Minibinder design against a CheX-like domain protein

The target is a chemotaxis phosphatase CheX-like domain-containing protein from a Betaproteobacteria bacterium; the sequence used may be one domain of it.

Target sequence: MIQSHEIEARLSGVWEALARESREFRLVLDVQPSPVSDGERRIVLPVGLDDPSHRAGVALVISHEDAETLASVMFDLAPAALEQSDIDDACAEACNVFSGCLVEYLPSGYLADIGLPEAMALEGYRKVSLASGVKALFEASQHDRRLAVILFDPMSGFRPGEVA

The site is mostly helical. It includes hydrophobic residues (V14, L18, M74, F75, V97), acidic ones (E83, D86, D89, E93, E104) and a loop running from I114 to P117. The binder, 89 residues long, faces it with four strands and their loops.

Starting binder: MRIREILEKLRALFGEISEEFVDLAEKVAEEVLKALEEKGIKYIRLKIFLPGNSDFQLAFLRIRTPTRTIRVSLIYYPNQDTISLRIRI

Modelled complex:
Amino acid sequence: MIQSHEIEARLSGVWEALARESREFRLVLDVQPSPVSDGERRIVLPVGLDDPSHRAGVALVISHEDAETLASVMFDLAPAALEQSDIDDACAEACNVFSGCLVEYLPSGYLADIGLPEAMALEGYRKVSLASGVKALFEASQHDRRLAVILFDPMSGFRPGEVA
Amino acid sequence: MRIREILEKLRALFGEISEEFVDLAEKVAEEVLKALEEKGIKYIRLKIFLPGNSDFQLAFLRIRTPTRTIRVSLIYYPNQDTISLRIRI
Repeated sequence: MIQSHEIEARLSGVWEALARESREFRLVLDVQPSPVSDGERRIVLPVGLDDPSHRAGVALVISHEDAETLASVMFDLAPAALEQSDIDDACAEACNVFSGCLVEYLPSGYLADIGLPEAMALEGYRKVSLASGVKALFEASQHDRRLAVILFDPMSGFRPGEVA
Repeated sequence: MRIREILEKLRALFGEISEEFVDLAEKVAEEVLKALEEKGIKYIRLKIFLPGNSDFQLAFLRIRTPTRTIRVSLIYYPNQDTISLRIRI
């Protein structure tokens, strides 16, 4: 099993490569997730596992400011030239790349199928995070700029949207 | 950026990893070219991330036509020896 400090370093390296900015991700030992608000974007993707009765998930929670920085770097566009779809695309790609790091934190023996990232409204995200167990929360927030990636517990099942 | 240049960059970026990846990259390029020939092009943007100390390689291609944006993402996860190909039209 990979150690948390290794995942922290990989996540930090991913952000630096994508956004040309140093941020240090750290595992949050208190399993209470940081609050989310209208000041952030939420991108969620499912992770399929070999056992179809188990499903994991990854979320990226990112401030509007950091999302703009990411999009500006990713597409070589000045912030004033960004469209909303540019920012959505950049956040989705970051979520994809972060997911590659996070799936290695799953118990050994799982083969992970990283699914498609989707933006999630605040109320939907609150329902998903309450219904799902948090396996790990890695945070690199600075001041009002929220930046976190969350791995949801595969044993409890990841169920985006309404619980059926 | 010209379509031929895009194909060459995709092949160069991922073709040195394995022959299977070359085949995948070429199939992606063919589908993108087919879509472009049918729609016209406003712009093409290709961004490649090859960080020396990172555990990923990413090529992200955006193509804007009068009616839509075609998005192609190729991600290599070296530690998992896994290639992720995504196309959104």

All structures and binding outcomes here come from computer prediction, not from experiment. Each step mutates the parent, the best design so far. Mutated positions belong to the binder, and the residues they contact belong to the target.

Step 1 is F56W, and the modelled interaction gets stronger. In this loop position, tryptophan covers the same target residues as phenylalanine: V14, A17, L18 and V97. Its larger ring may fill the hydrophobic patch more fully, though polar contacts also shift: binder N79 gains a hydrogen bond to E104 as Q80 loses one, and binder D55 leaves R10. W56 is carried forward.

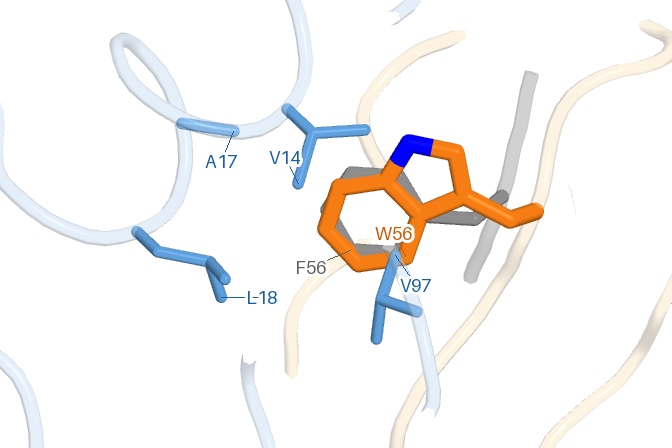
F56W beside target V14, A17, L18 and V97, with the old side chain gray, the new one orange and target residues blue. The close-ups each come from a single predicted structure, whose polar contacts are dashed; a bond that most other predictions lack is treated as absent in the text.

Step 2 pairs K47D with R86Q and is predicted to boost binding greatly. On strand 1, K47 forms a salt bridge with D76 but lies near the like-charged R20; aspartate has neither interaction and rests against F75. On strand 4, glutamine keeps the arginine's hydrogen bonds to N96 and the G115 backbone, dropping the one to I114. Binder R88 also gains a salt bridge with E93. Relief of charge repulsion may contribute, but neither mutation is tested alone. Both enter the parent.

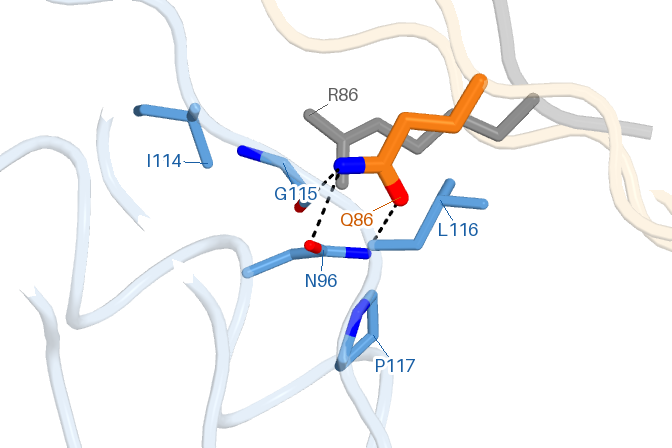
R86Q with target N96 and the I114 to P117 loop.

Step 3, F49Y with F60T, gives a poorer predicted binder. Tyrosine on strand 1 still contacts L18 and M74 and adds a hydrogen bond to the M74 backbone. On strand 2, F60 lies across M74, F75, D89 and E93, whereas the small threonine only grazes F75 and E93. Lost packing is the likelier cause, and the parent stays.

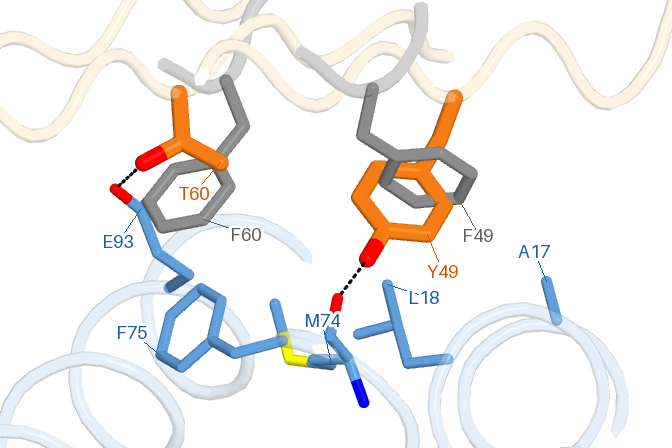
F49Y and F60T near target L18, M74, F75 and E93, with the old binder laid onto the new pose.

In step 4, W56F and S84R are made together, and predicted binding is improved. The restored phenylalanine touches the same patch as tryptophan. On strand 4, S84 hardly reaches I114, while the long arginine lies against it and hydrogen bonds to S99 and the N96 backbone. Since tryptophan was preferred earlier, R84 probably supplies the gain. The parent now carries D47, R84 and Q86, with F56 back in place.

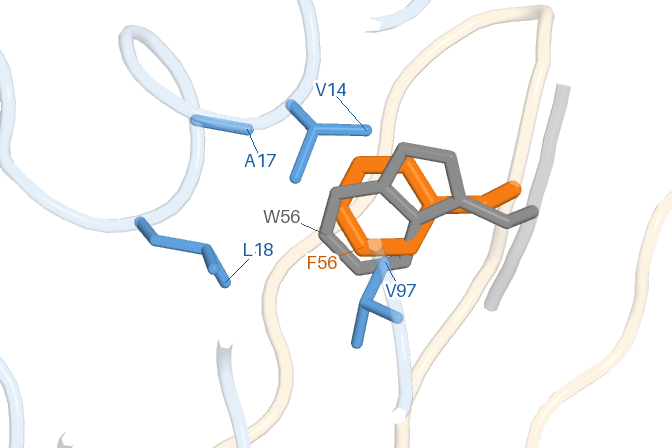
W56F among target V14, A17, L18 and V97.

Step 5 introduces R62L and R64H on strand 2, and the modelled interaction gets much weaker. R62 forms salt bridges with D86 and D89, and R64 with E83 and D86. Leucine touches F75 and D89 but offers no charge, and histidine makes no lasting contact. This acidic patch appears to need positive partners, so the arginines are retained.

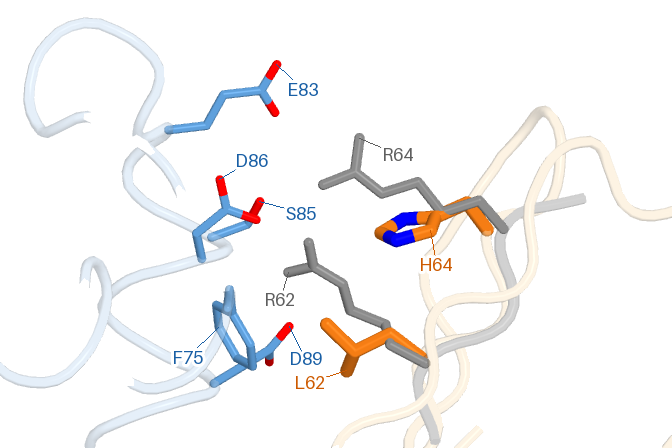
R62L and R64H facing target F75, E83, D86 and D89.

Step 6, L58R with R84M, is far inferior by the score. L58 on strand 2 sits against V97; arginine instead touches L18 and forms a salt bridge with E93, while binder F49 loses L18 and M74. Methionine at 84 contacts N96 and I114 but cannot replace the arginine's hydrogen bonds. Disturbed hydrophobic packing and lost polar contacts may both matter, and the pair is discarded.

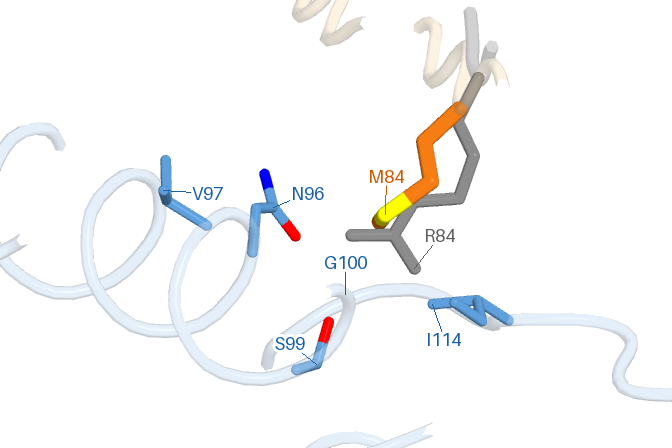
R84M near target N96, S99 and I114.

Step 7 combines F56Q and R84Q, which are predicted to diminish binding sharply. Glutamine at 56 keeps V97 but gives up V14, A17 and L18, as might be expected when a polar group replaces a ring. Glutamine at 84 bonds to the I114 backbone in place of N96 and S99. Either loss could account for the drop, and neither mutation is kept.

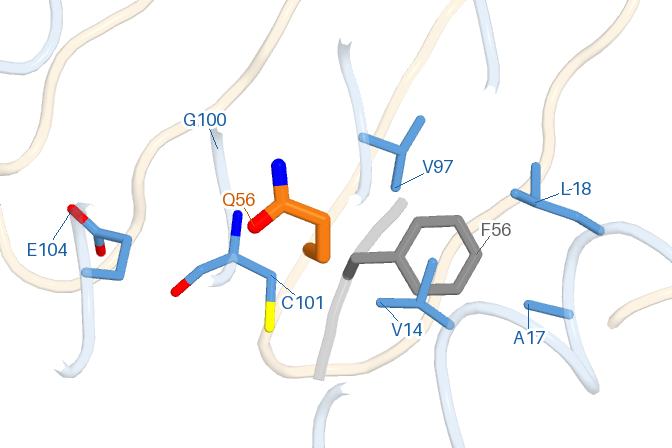
F56Q with target V14, A17, L18 and V97.

With S73R and Q80R in step 8, predicted binding is reduced. On strand 3, the serine's hydrogen bond to E93 becomes a salt bridge. In the loop, arginine at 80 stays against E104 but bonds to the backbone of A112 instead of G100. Binder Y77 also loses its bond to G100, and R84 its bond to S99, suggesting that the bulkier side chains unsettle their neighbours. The parent stands.

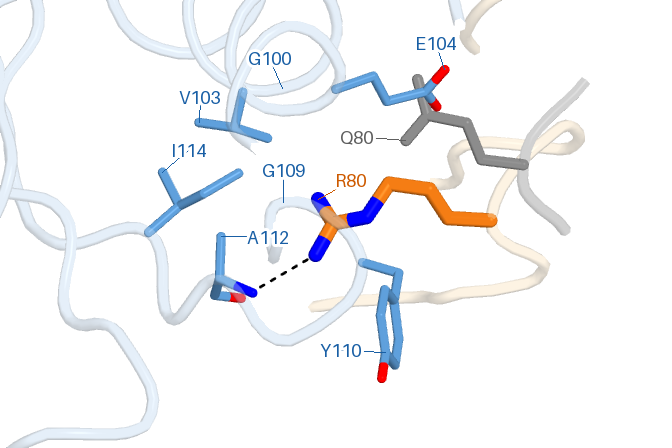
Q80R near target G100, E104 and A112.

Step 9, F49N with R84H, yields a much poorer predicted binder. Asparagine keeps M74 but loses L18, and histidine touches I114 without bonding to N96 or S99. The whole pose shifts, with binder F56 leaving A17 and picking up R10 and C101. The shorter side chains may no longer hold the sheet in position, and the variant is dropped.

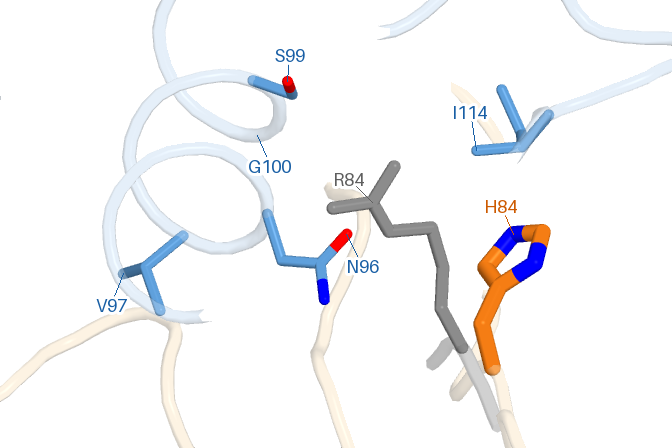
R84H beside target N96, S99 and I114.

Step 10 tries Q80R with Q86N, and the modelled interaction gets weaker. This time R80 forms a salt bridge with E104, but it sits near the positive R10 and again lacks the bond to the G100 backbone. The shorter N86 keeps N96 and L116 but no longer reaches the G115 backbone. The salt bridge seemingly fails to offset these costs, so both glutamines stay.

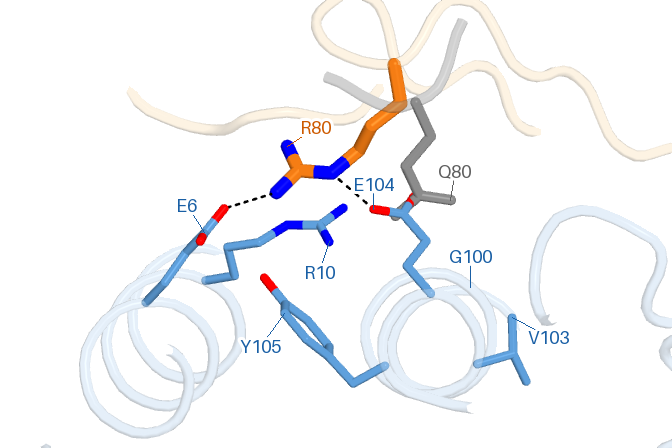
Q80R with target R10, G100 and E104.

Step 11 makes R62E and Q86M, and predicted binding is greatly reduced. The complex cannot be modelled with confidence, so the new contacts are unknown. Glutamate would put a negative charge where R62 pairs with D86 and D89, making repulsion a plausible cause. Methionine would also remove the side-chain hydrogen bonds of Q86. The parent is retained.

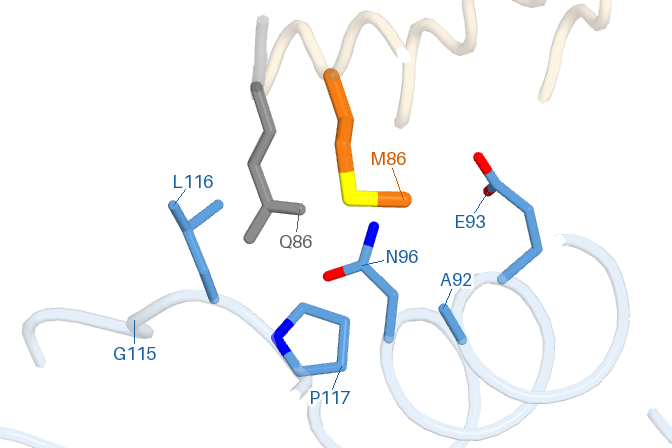
Q86M near target N96, G115 and L116.

After F14Q and Q86Y in step 12, predicted binding is essentially unchanged. Position 14, on the binder's first helix, only brushes R20 with either side chain. Tyrosine at 86 lies against N96 and L116 without the glutamine's hydrogen bonds, and binder R84 switches from N96 and S99 to the A112 backbone. Added packing may compensate, but with no gain the parent stays.

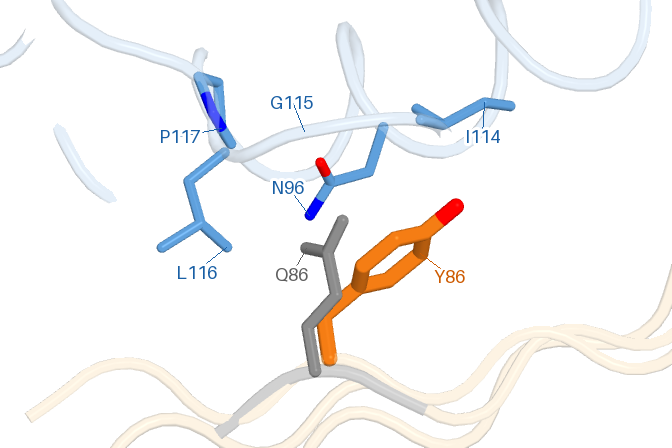
Q86Y against target N96, G115 and L116.

Step 13, L58H with S73N, is inferior by the score. Histidine keeps the leucine's contact with V97 and adds a hydrogen bond to E93, while asparagine touches E93 without the serine's bond. One bond effectively replaces another, so the contacts do not clearly explain the decline. Both mutations are set aside.

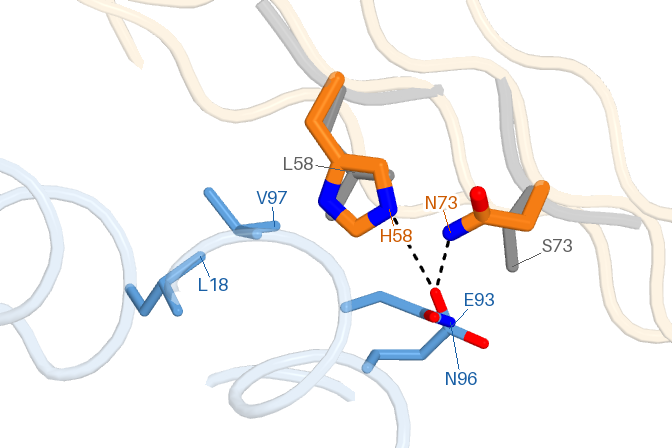
L58H and S73N around target E93, N96 and V97.

Step 14 pairs L58I with R62L and is predicted to diminish binding heavily. Isoleucine contacts E93 instead of V97. Leucine at 62 keeps F75 but forfeits the salt bridges to D86 and D89, and binder R64 loses E83. The echo of step 5 points to the missing arginine, although isoleucine may contribute. The parent is unchanged.

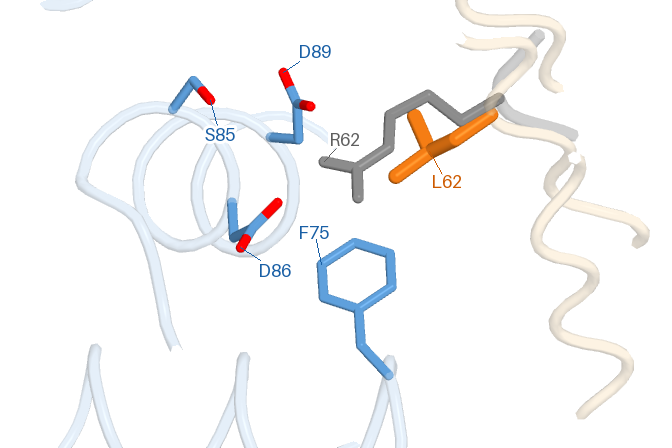
R62L facing target F75, D86 and D89.

Step 15, D47N with R84S, produces a poorer predicted binder. Asparagine touches F75 as aspartate does, but has no negative charge. Serine at 84 once more scarcely reaches I114 and loses N96 and S99, while binder Y77 loses its bonds to the V97 and G100 backbones. This fits the reading of step 4, though a cost from D47N cannot be excluded. Neither is adopted.

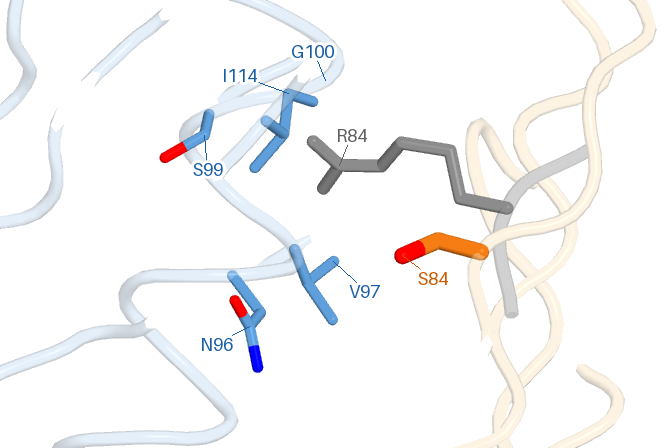
R84S near target N96, S99 and I114.

The best design overall is the one from step 4, which differs from the start by K47D, S84R and R86Q. It is a far better predicted binder than the starting design, and its interface is modelled with confidence.

Final binder: MRIREILEKLRALFGEISEEFVDLAEKVAEEVLKALEEKGIKYIRLDIFLPGNSDFQLAFLRIRTPTRTIRVSLIYYPNQDTIRLQIRI

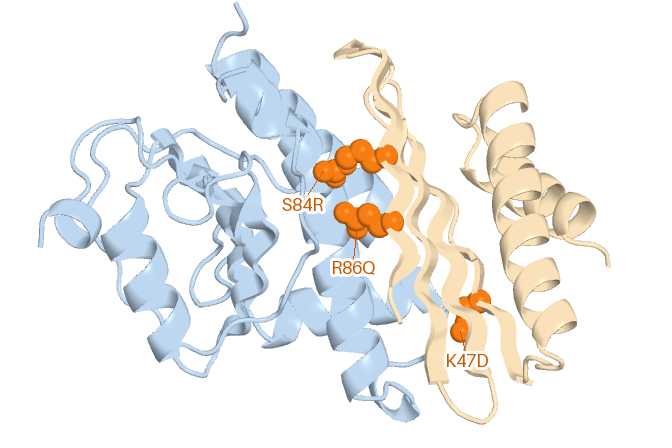
The final complex, with the target pale blue, the binder pale orange and side chains that differ from the start as orange spheres.

The predictions favor a hydrophobic centre on the binder: aromatic rings at 49 and 60 against target L18, M74 and F75, phenylalanine or tryptophan at 56 over V14, A17, L18 and V97, and leucine at 58 on V97. Around it, they favor arginines at 62 and 64 facing target E83, D86 and D89, and arginine at 84 reaching N96, S99 and I114. Binder S73, Y77 and Q80 supply hydrogen bonds to E93 and the backbone around G100. The best design has aspartate at 47, where lysine lay near target R20, and glutamine at 86, where tyrosine also appears tolerated.

The predictions argue against small or polar replacements in the hydrophobic centre, removing or reversing the charge at 62, and shortening the side chain at 84. Arginines added at 58, 73 or 80 appear only in poorer predicted binders, even when they form salt bridges. Because most mutations come in pairs, these preferences at single positions remain inferences.